# Fitting a helical minibinder to a DUF952 protein

The surface covered by this minibinder lies on a DUF952 domain-containing protein from the fungal family Teratosphaeriaceae. It includes a short helical stretch of proline, valine, alanine and aspartate, together with nearby loops and aromatic residues.

Target sequence: MATTSTVRYLYKILSSPPPIPISRTLTPVDAADGFIHLSTAAQTPETASRFFGTSSTLWIVKIDLEKLEAGQGELRWEESKNHGVFAHLYGADVAASAVVEVLEKRRTEGEEWQGLLQGFEV

Starting binder, 85 residues: MSFEELKREYEEIVEELLEELGVELSEEHRELVEKLILVFTRHIMRKYSDEAGIQEGIERFRMFMRMYFESGDYDEFYYFIELHQ

In silico complex, binder last:
């Protein structure tokens, strides 16, 4: 499992096609918390399984960490109650220049996100 | 503002939006919104100690509930609840 010291990419998990740039007010969770919730490659399968269990289609936005850090705002690595240390982007949207690709992932009945979303680039 | 007052503000916002937009929620989604309101109230009261932050949160709640009622996409509500409850 990748550590924060080796992370090159971060991922935003969405249940609908993403607008680019990704606004910090796009989702209720990000708006309420005041930052954009991001996941590492290692965190993405569990996060999708745990929090997006009703979704049959997800859009996974791959984000270049170095470009994100070079942009506006501040990236913080913070403990999320009972869930581990996650990347949170304060004070900025995810700029189009930081987006590497958008992946549409679909599952069928009986499939779990945990298994389907393994192997994202670290 | 008290917990009950803020919770009532959120409840009133939801009622106003559903009426304005003509949205009917399934029983499952109505229960989801009720739970969302409770979790959102606790989260905001825990996070902010001043009235300015609480008032900004009320306006933000209104804007985003409108967005999601218009789209019919409620998956982010499950996420918020699971994350913060």

All structures and outcomes here come from computation, not from experiment. Each variant carries one substitution in the binder and is compared with the baseline, the best design up to that point. Only improvements are carried forward.

## Helices 3 and 4 and the C-terminus

For tyrosine 79 to serine, in helix 4, the result is a loss of predicted binding relative to the starting design. Neither design can be placed reliably on the target, so contacts cannot explain the difference.

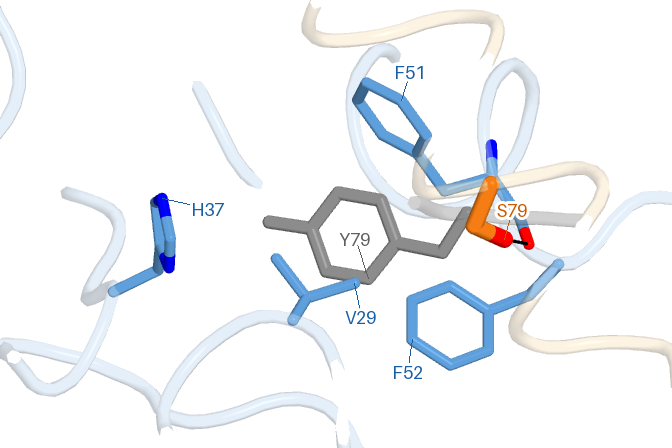
Tyrosine 79 to serine, with the old side chain in gray, the new one in orange, and target Val29, His37, Phe51 and Phe52 in blue. Here and below, any dashes link polar atoms that lie close in one sampled model; some don't hold up in repeat predictions, and the text doesn't count them.

Phenylalanine 64 to methionine, in helix 3, improves predicted affinity and becomes the baseline. The binder now has a defined pose, with Met64 resting against target Pro28 and Ala32. A flexible nonpolar chain probably fits these small residues better than a rigid ring does.

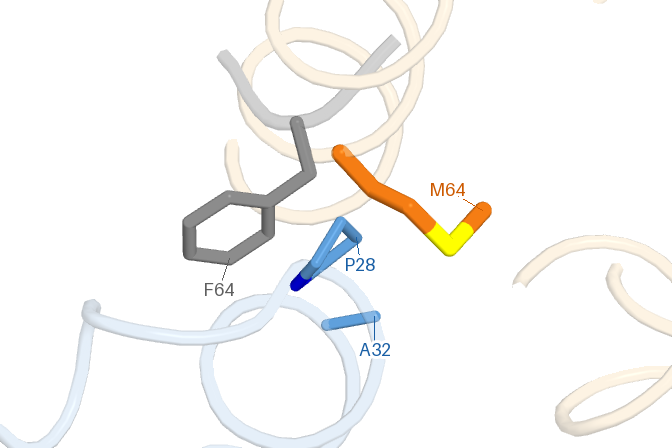
Phenylalanine 64 to methionine beside target Pro28 and Ala32, with the old binder overlaid on the new pose.

Glutamine 85 to histidine keeps predicted affinity at about baseline and is not adopted. Either residue at the C-terminus makes a backbone hydrogen bond to target Lys81, which may be why the exchange matters little.

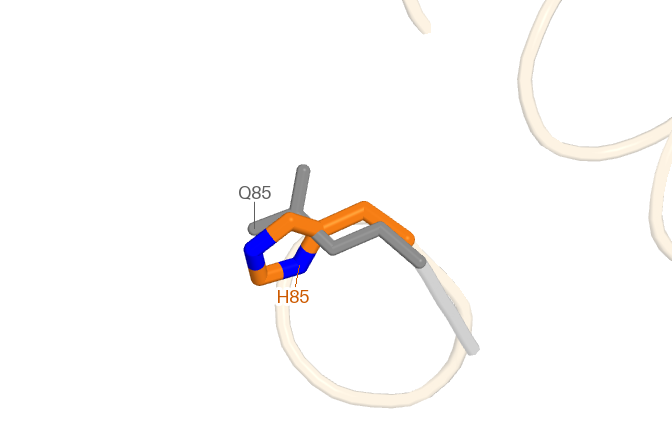
Glutamine 85 to histidine, with no target residue close enough to draw.

With arginine 60 to tyrosine, the binder is predicted to hold the target far less firmly. From helix 3, Arg60 lies against target Ala32, Asp33 and Gly34 and hydrogen-bonds to the Asp33 backbone. Tyrosine leaves no dependable pose, perhaps because its ring cannot reproduce arginine's flexible, polar reach.

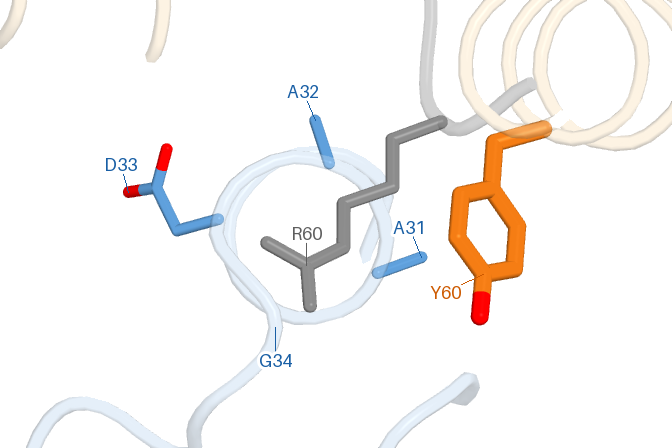
Arginine 60 to tyrosine, beside target Ala31 through Gly34.

For glutamine 85 to phenylalanine, the computed result is a loss of binding. Position 85 gives up its bond to target Lys81, and the binder shifts. Its Phe40, His43 and Ile44 meet target Ala31 or Ala32, while its Arg60 leaves target Ala32 and Asp33. Since histidine is tolerated, this end may prefer polar residues.

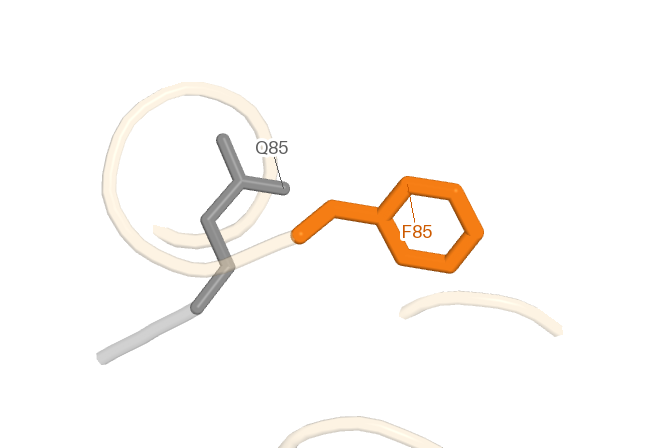
Glutamine 85 to phenylalanine, overlaid in the new pose, with no target residue close enough to draw.

Glutamate 76 to glutamine, in helix 4, improves predicted affinity and joins Met64 in the baseline. Glutamate only grazes target Ser15 and Thr27 through Val29, whereas glutamine hydrogen-bonds to Ser15 and sits against Pro28. A neutral amide is plausibly easier to bury here than a charge. The pose also moves: binder Phe40, His43 and Lys47 gain contacts, and binder Arg60 leaves target Ala32 and Asp33.

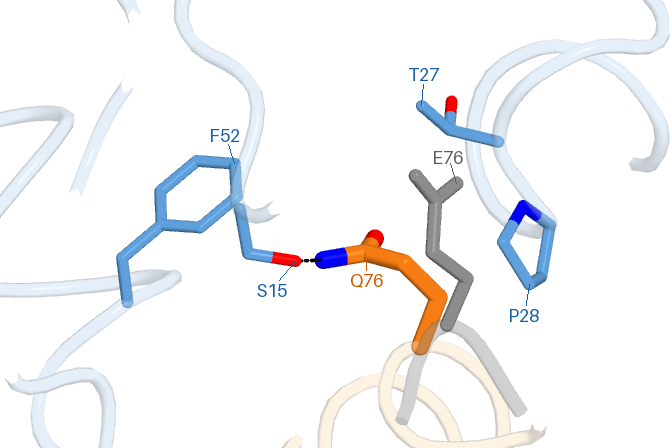
Glutamate 76 to glutamine, overlaid in the new pose, with target Ser15, Thr27, Pro28 and Phe52.

## Around target Ala31 and Ala32

Against this baseline, arginine 60 to alanine sharply lowers predicted affinity. The arginine now runs along target Arg24, Thr25, Ala31 and Gly34, donating a hydrogen bond to the Ala31 backbone. Alanine's side chain has neither the length nor the donor, which may explain why the pose becomes uncertain.

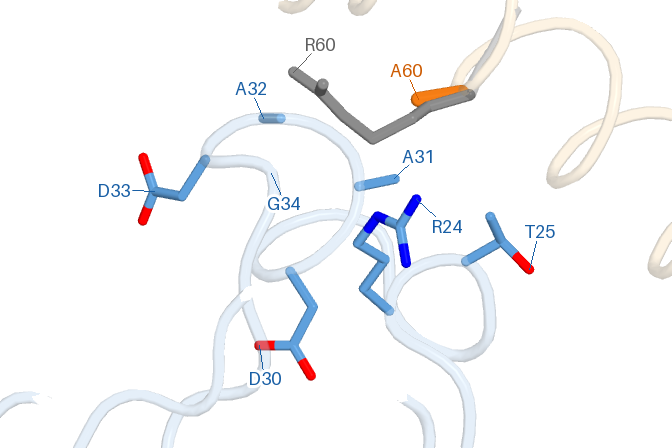
Arginine 60 to alanine, overlaid on the baseline pose, with target Arg24, Thr25 and Asp30 through Gly34.

With arginine 60 to methionine, the modelled hold on the target is much weaker, and no reliable pose emerges. Methionine is long and flexible but lacks arginine's charge and hydrogen-bond donors, suggesting that reach alone is insufficient.

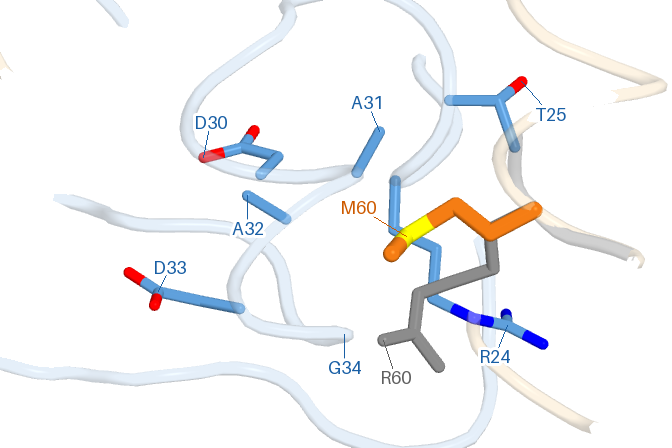
Arginine 60 to methionine, overlaid on the baseline pose, with target Arg24, Thr25 and Asp30 through Gly34.

For phenylalanine 40 to tyrosine, in helix 2, predicted binding is roughly at parity with the baseline, so phenylalanine stays. It contacts target Ala31 and Ala32, while the more polar tyrosine only brushes Ala32. As the pose shifts, binder His43 and Lys47 lose contacts and binder Arg60, Met63 and Met64 gain them, so the changes may cancel.

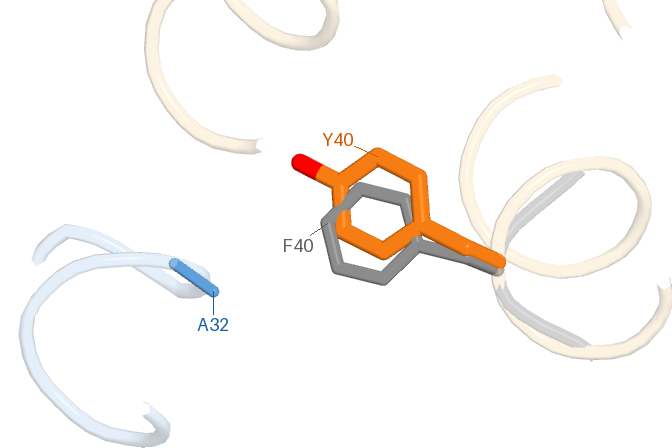
Phenylalanine 40 to tyrosine, overlaid in the new pose, beside target Ala32.

## Helix 4 and its neighbors

Phenylalanine 80 to lysine brings a steep decline in predicted affinity. The ring covers target Pro28, Val29 and Ala32, whereas the lysine variant has no settled placement. Putting a charge against this nonpolar patch is likely costly.

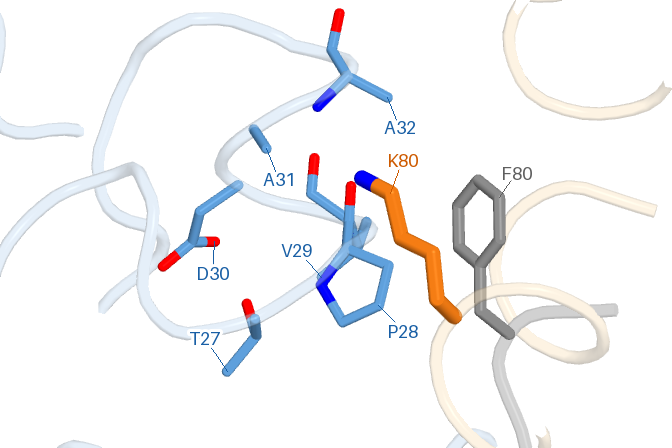
Phenylalanine 80 to lysine, overlaid on the baseline pose, with target Thr27 through Ala32.

Glutamine 76 to valine greatly lowers computed affinity. Valine still touches target Pro28 but cannot hydrogen-bond to Ser15, and a new bond from binder His43 to the target Ala32 backbone does not compensate. Taken with the glutamate comparison, this suggests that position 76 suits a polar but uncharged side chain.

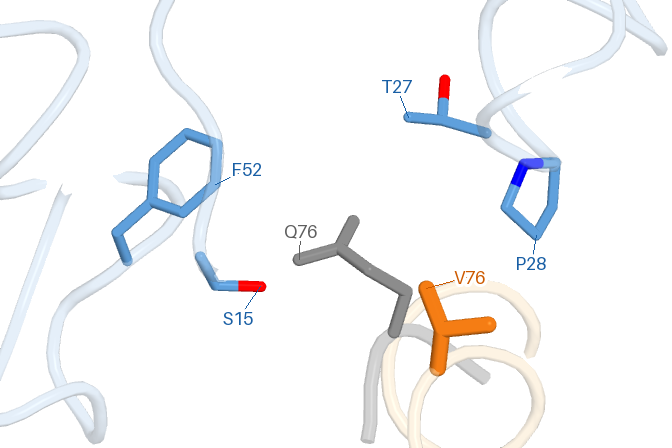
Glutamine 76 to valine, with target Ser15, Thr27, Pro28 and Phe52.

With tyrosine 79 to tryptophan, the binder is expected to hold the target less firmly. Tyrosine contacts target Thr54 and hydrogen-bonds to Ser55, while tryptophan lies against Val29, His37, Phe51 and Phe52. The binder shifts, gaining contacts through Arg60 and Met63 and losing others through Phe40 and His43. The larger ring's packing apparently does not repay what is given up.

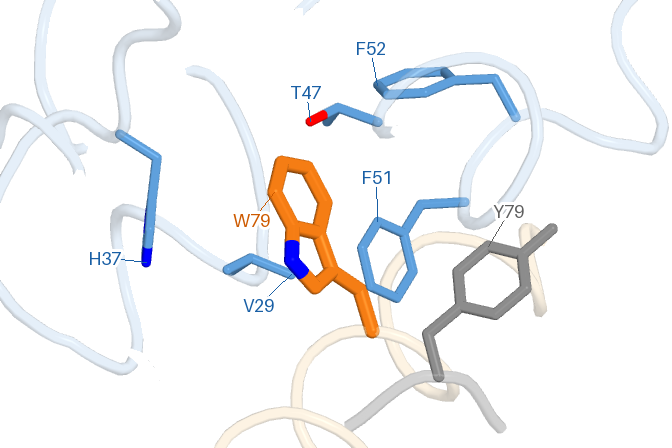
Tyrosine 79 to tryptophan, overlaid in the new pose, with target Val29, His37, Thr47, Phe51 and Phe52.

For phenylalanine 80 to arginine, the result is a large loss of predicted binding. The ring that covers target Pro28, Val29 and Ala32 is gone, and the pose is again unresolved. As with lysine, a charged chain seems a poor replacement on this patch.

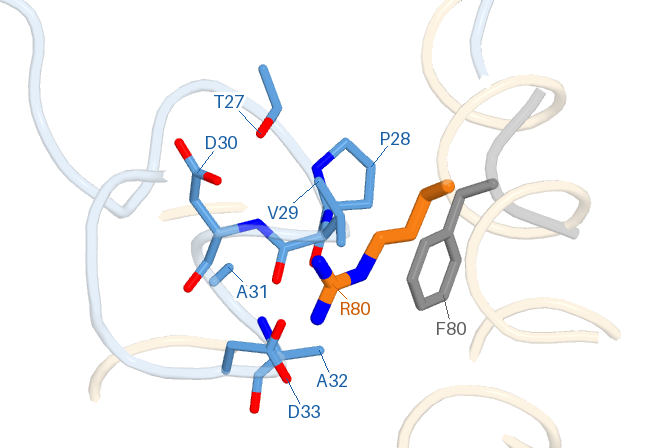
Phenylalanine 80 to arginine, overlaid on the baseline pose, with target Thr27 through Asp33.

## Along helices 2 and 3

Arginine 60 to tryptophan causes a large decline in computed affinity. No trustworthy pose replaces the one in which arginine bonds to the target Ala31 backbone. Tryptophan has a hydrogen-bond donor, but its bulky, neutral ring probably cannot present it in the same way.

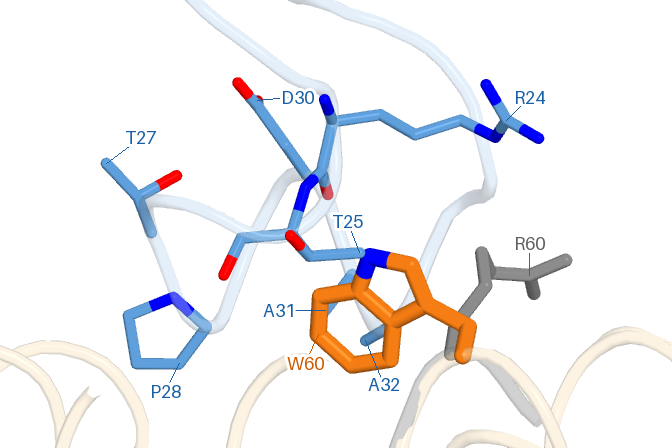
Arginine 60 to tryptophan, overlaid on the baseline pose, with target residues including Arg24, Thr25, Pro28 and Ala31.

Arginine 60 to valine drops predicted affinity far below baseline and leaves the binder's placement uncertain. Short, branched and nonpolar, valine presumably cannot span the surface from target Thr25 to Gly34, and its side chain offers the target backbone no hydrogen bond.

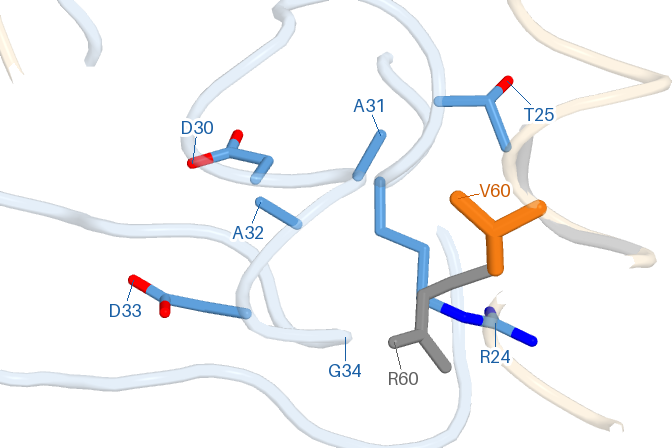
Arginine 60 to valine, overlaid on the baseline pose, with target Arg24, Thr25 and Asp30 through Gly34.

With lysine 47 to methionine, in helix 2, the modelled grip loosens. Lysine lies against target Asp33, whereas methionine finds no lasting contact. The pose shifts, costing binder Phe40 and His43 contacts and rearranging those of Arg60. A positive charge near the aspartate may help steady this baseline, although no salt bridge is modelled.

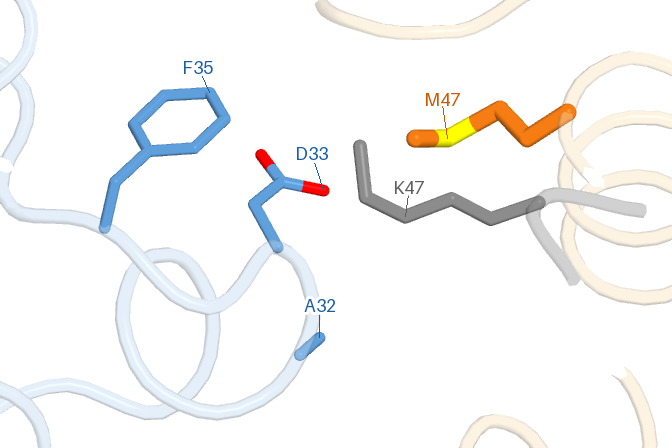
Lysine 47 to methionine, with target Ala32, Asp33 and Phe35.

For tyrosine 68 to valine, in helix 3, the result is a large gain in predicted binding, and valine enters the baseline. Tyrosine's hydrogen bond to the target Leu26 backbone gives way to nonpolar contact with Pro28. Binder Arg60 returns to target Ala32 and Asp33, regaining its bond to the Asp33 backbone, while binder Phe40 and His43 shed contacts. The smaller side chain may let helix 3 seat more snugly. Similar movements of Arg60 occur in lower-ranked variants, so its return alone is unlikely to explain the gain.

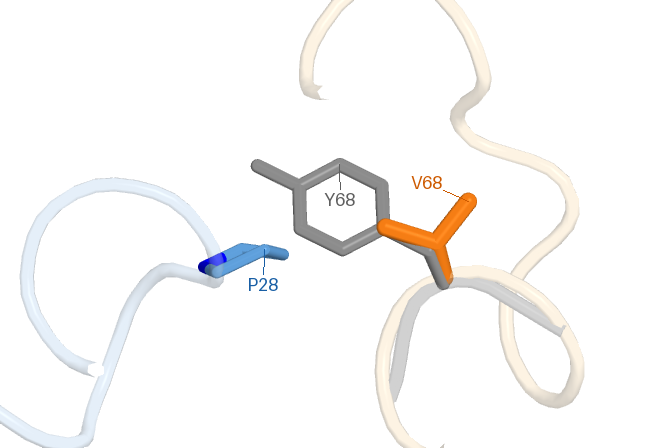
Tyrosine 68 to valine, overlaid in the new pose, beside target Pro28.

Arginine 30 to glutamate, in helix 2, shows no real departure from baseline in predicted affinity and is not kept. Neither side chain engages the target consistently, which is probably why reversing the charge has so little effect.

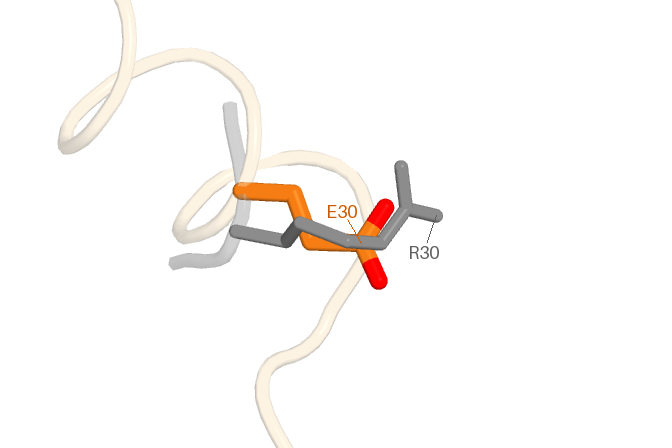
Arginine 30 to glutamate, with no target residue close enough to draw.

## The whole interface

The best design combines phenylalanine 64 to methionine, glutamate 76 to glutamine and tyrosine 68 to valine. It ranks far above the start in predicted binding, and its interface is modelled with confidence.

Its sequence: MSFEELKREYEEIVEELLEELGVELSEEHRELVEKLILVFTRHIMRKYSDEAGIQEGIERFRMMMRMVFESGDYDQFYYFIELHQ

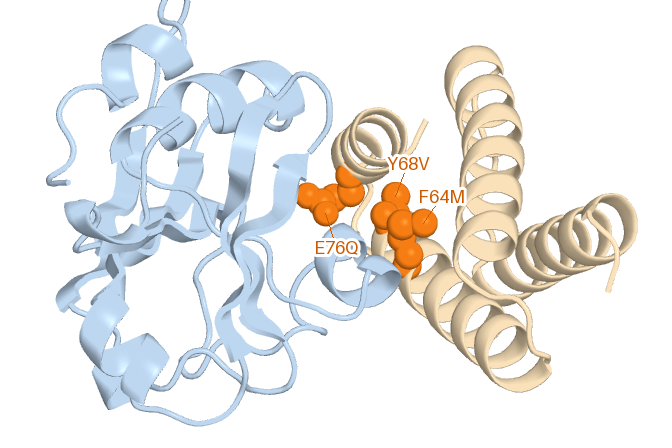
The final complex, with the target in pale blue, the binder in pale orange and side chains that differ from the start as orange spheres.

The predictions favor a nonpolar cover for the target's Pro28 to Ala32 stretch. Binder Met64, Met67 and Val68 surround target Pro28, and binder Met63 reaches target Thr25 and Ala31. Target Ala32 is covered by binder Phe40, Met64 and Phe80. Flexible methionine at 64 and compact valine at 68 are preferred to the aromatic rings they replace. In helix 4, by contrast, rings are worth keeping: phenylalanine at 80 far outranks lysine and arginine, and tyrosine at 79, now against target Val29, Phe51 and Phe52, outranks both serine and tryptophan.

Around this cover, the predictions favor specific polar groups. Binder Arg60 bonds to the target Asp33 backbone, and every replacement tried fares far worse. Position 76 suits neutral glutamine, which in the final pose bonds to the target Val29 backbone. Other polar contacts are modelled but untested by substitution: binder Asp75 bonds to target Gly53 and Thr54, binder His84 bonds to target Asp33, and binder Glu82 forms a salt bridge with target Arg50.

On this computed evidence, a design should avoid replacing Arg60, placing glutamate or valine at 76, putting a positive charge at 80 or ending on phenylalanine at 85. The favored binder keeps its arginine and glutamine hydrogen bonds and meets target Pro28 with nonpolar, nonaromatic side chains at 64 and 68.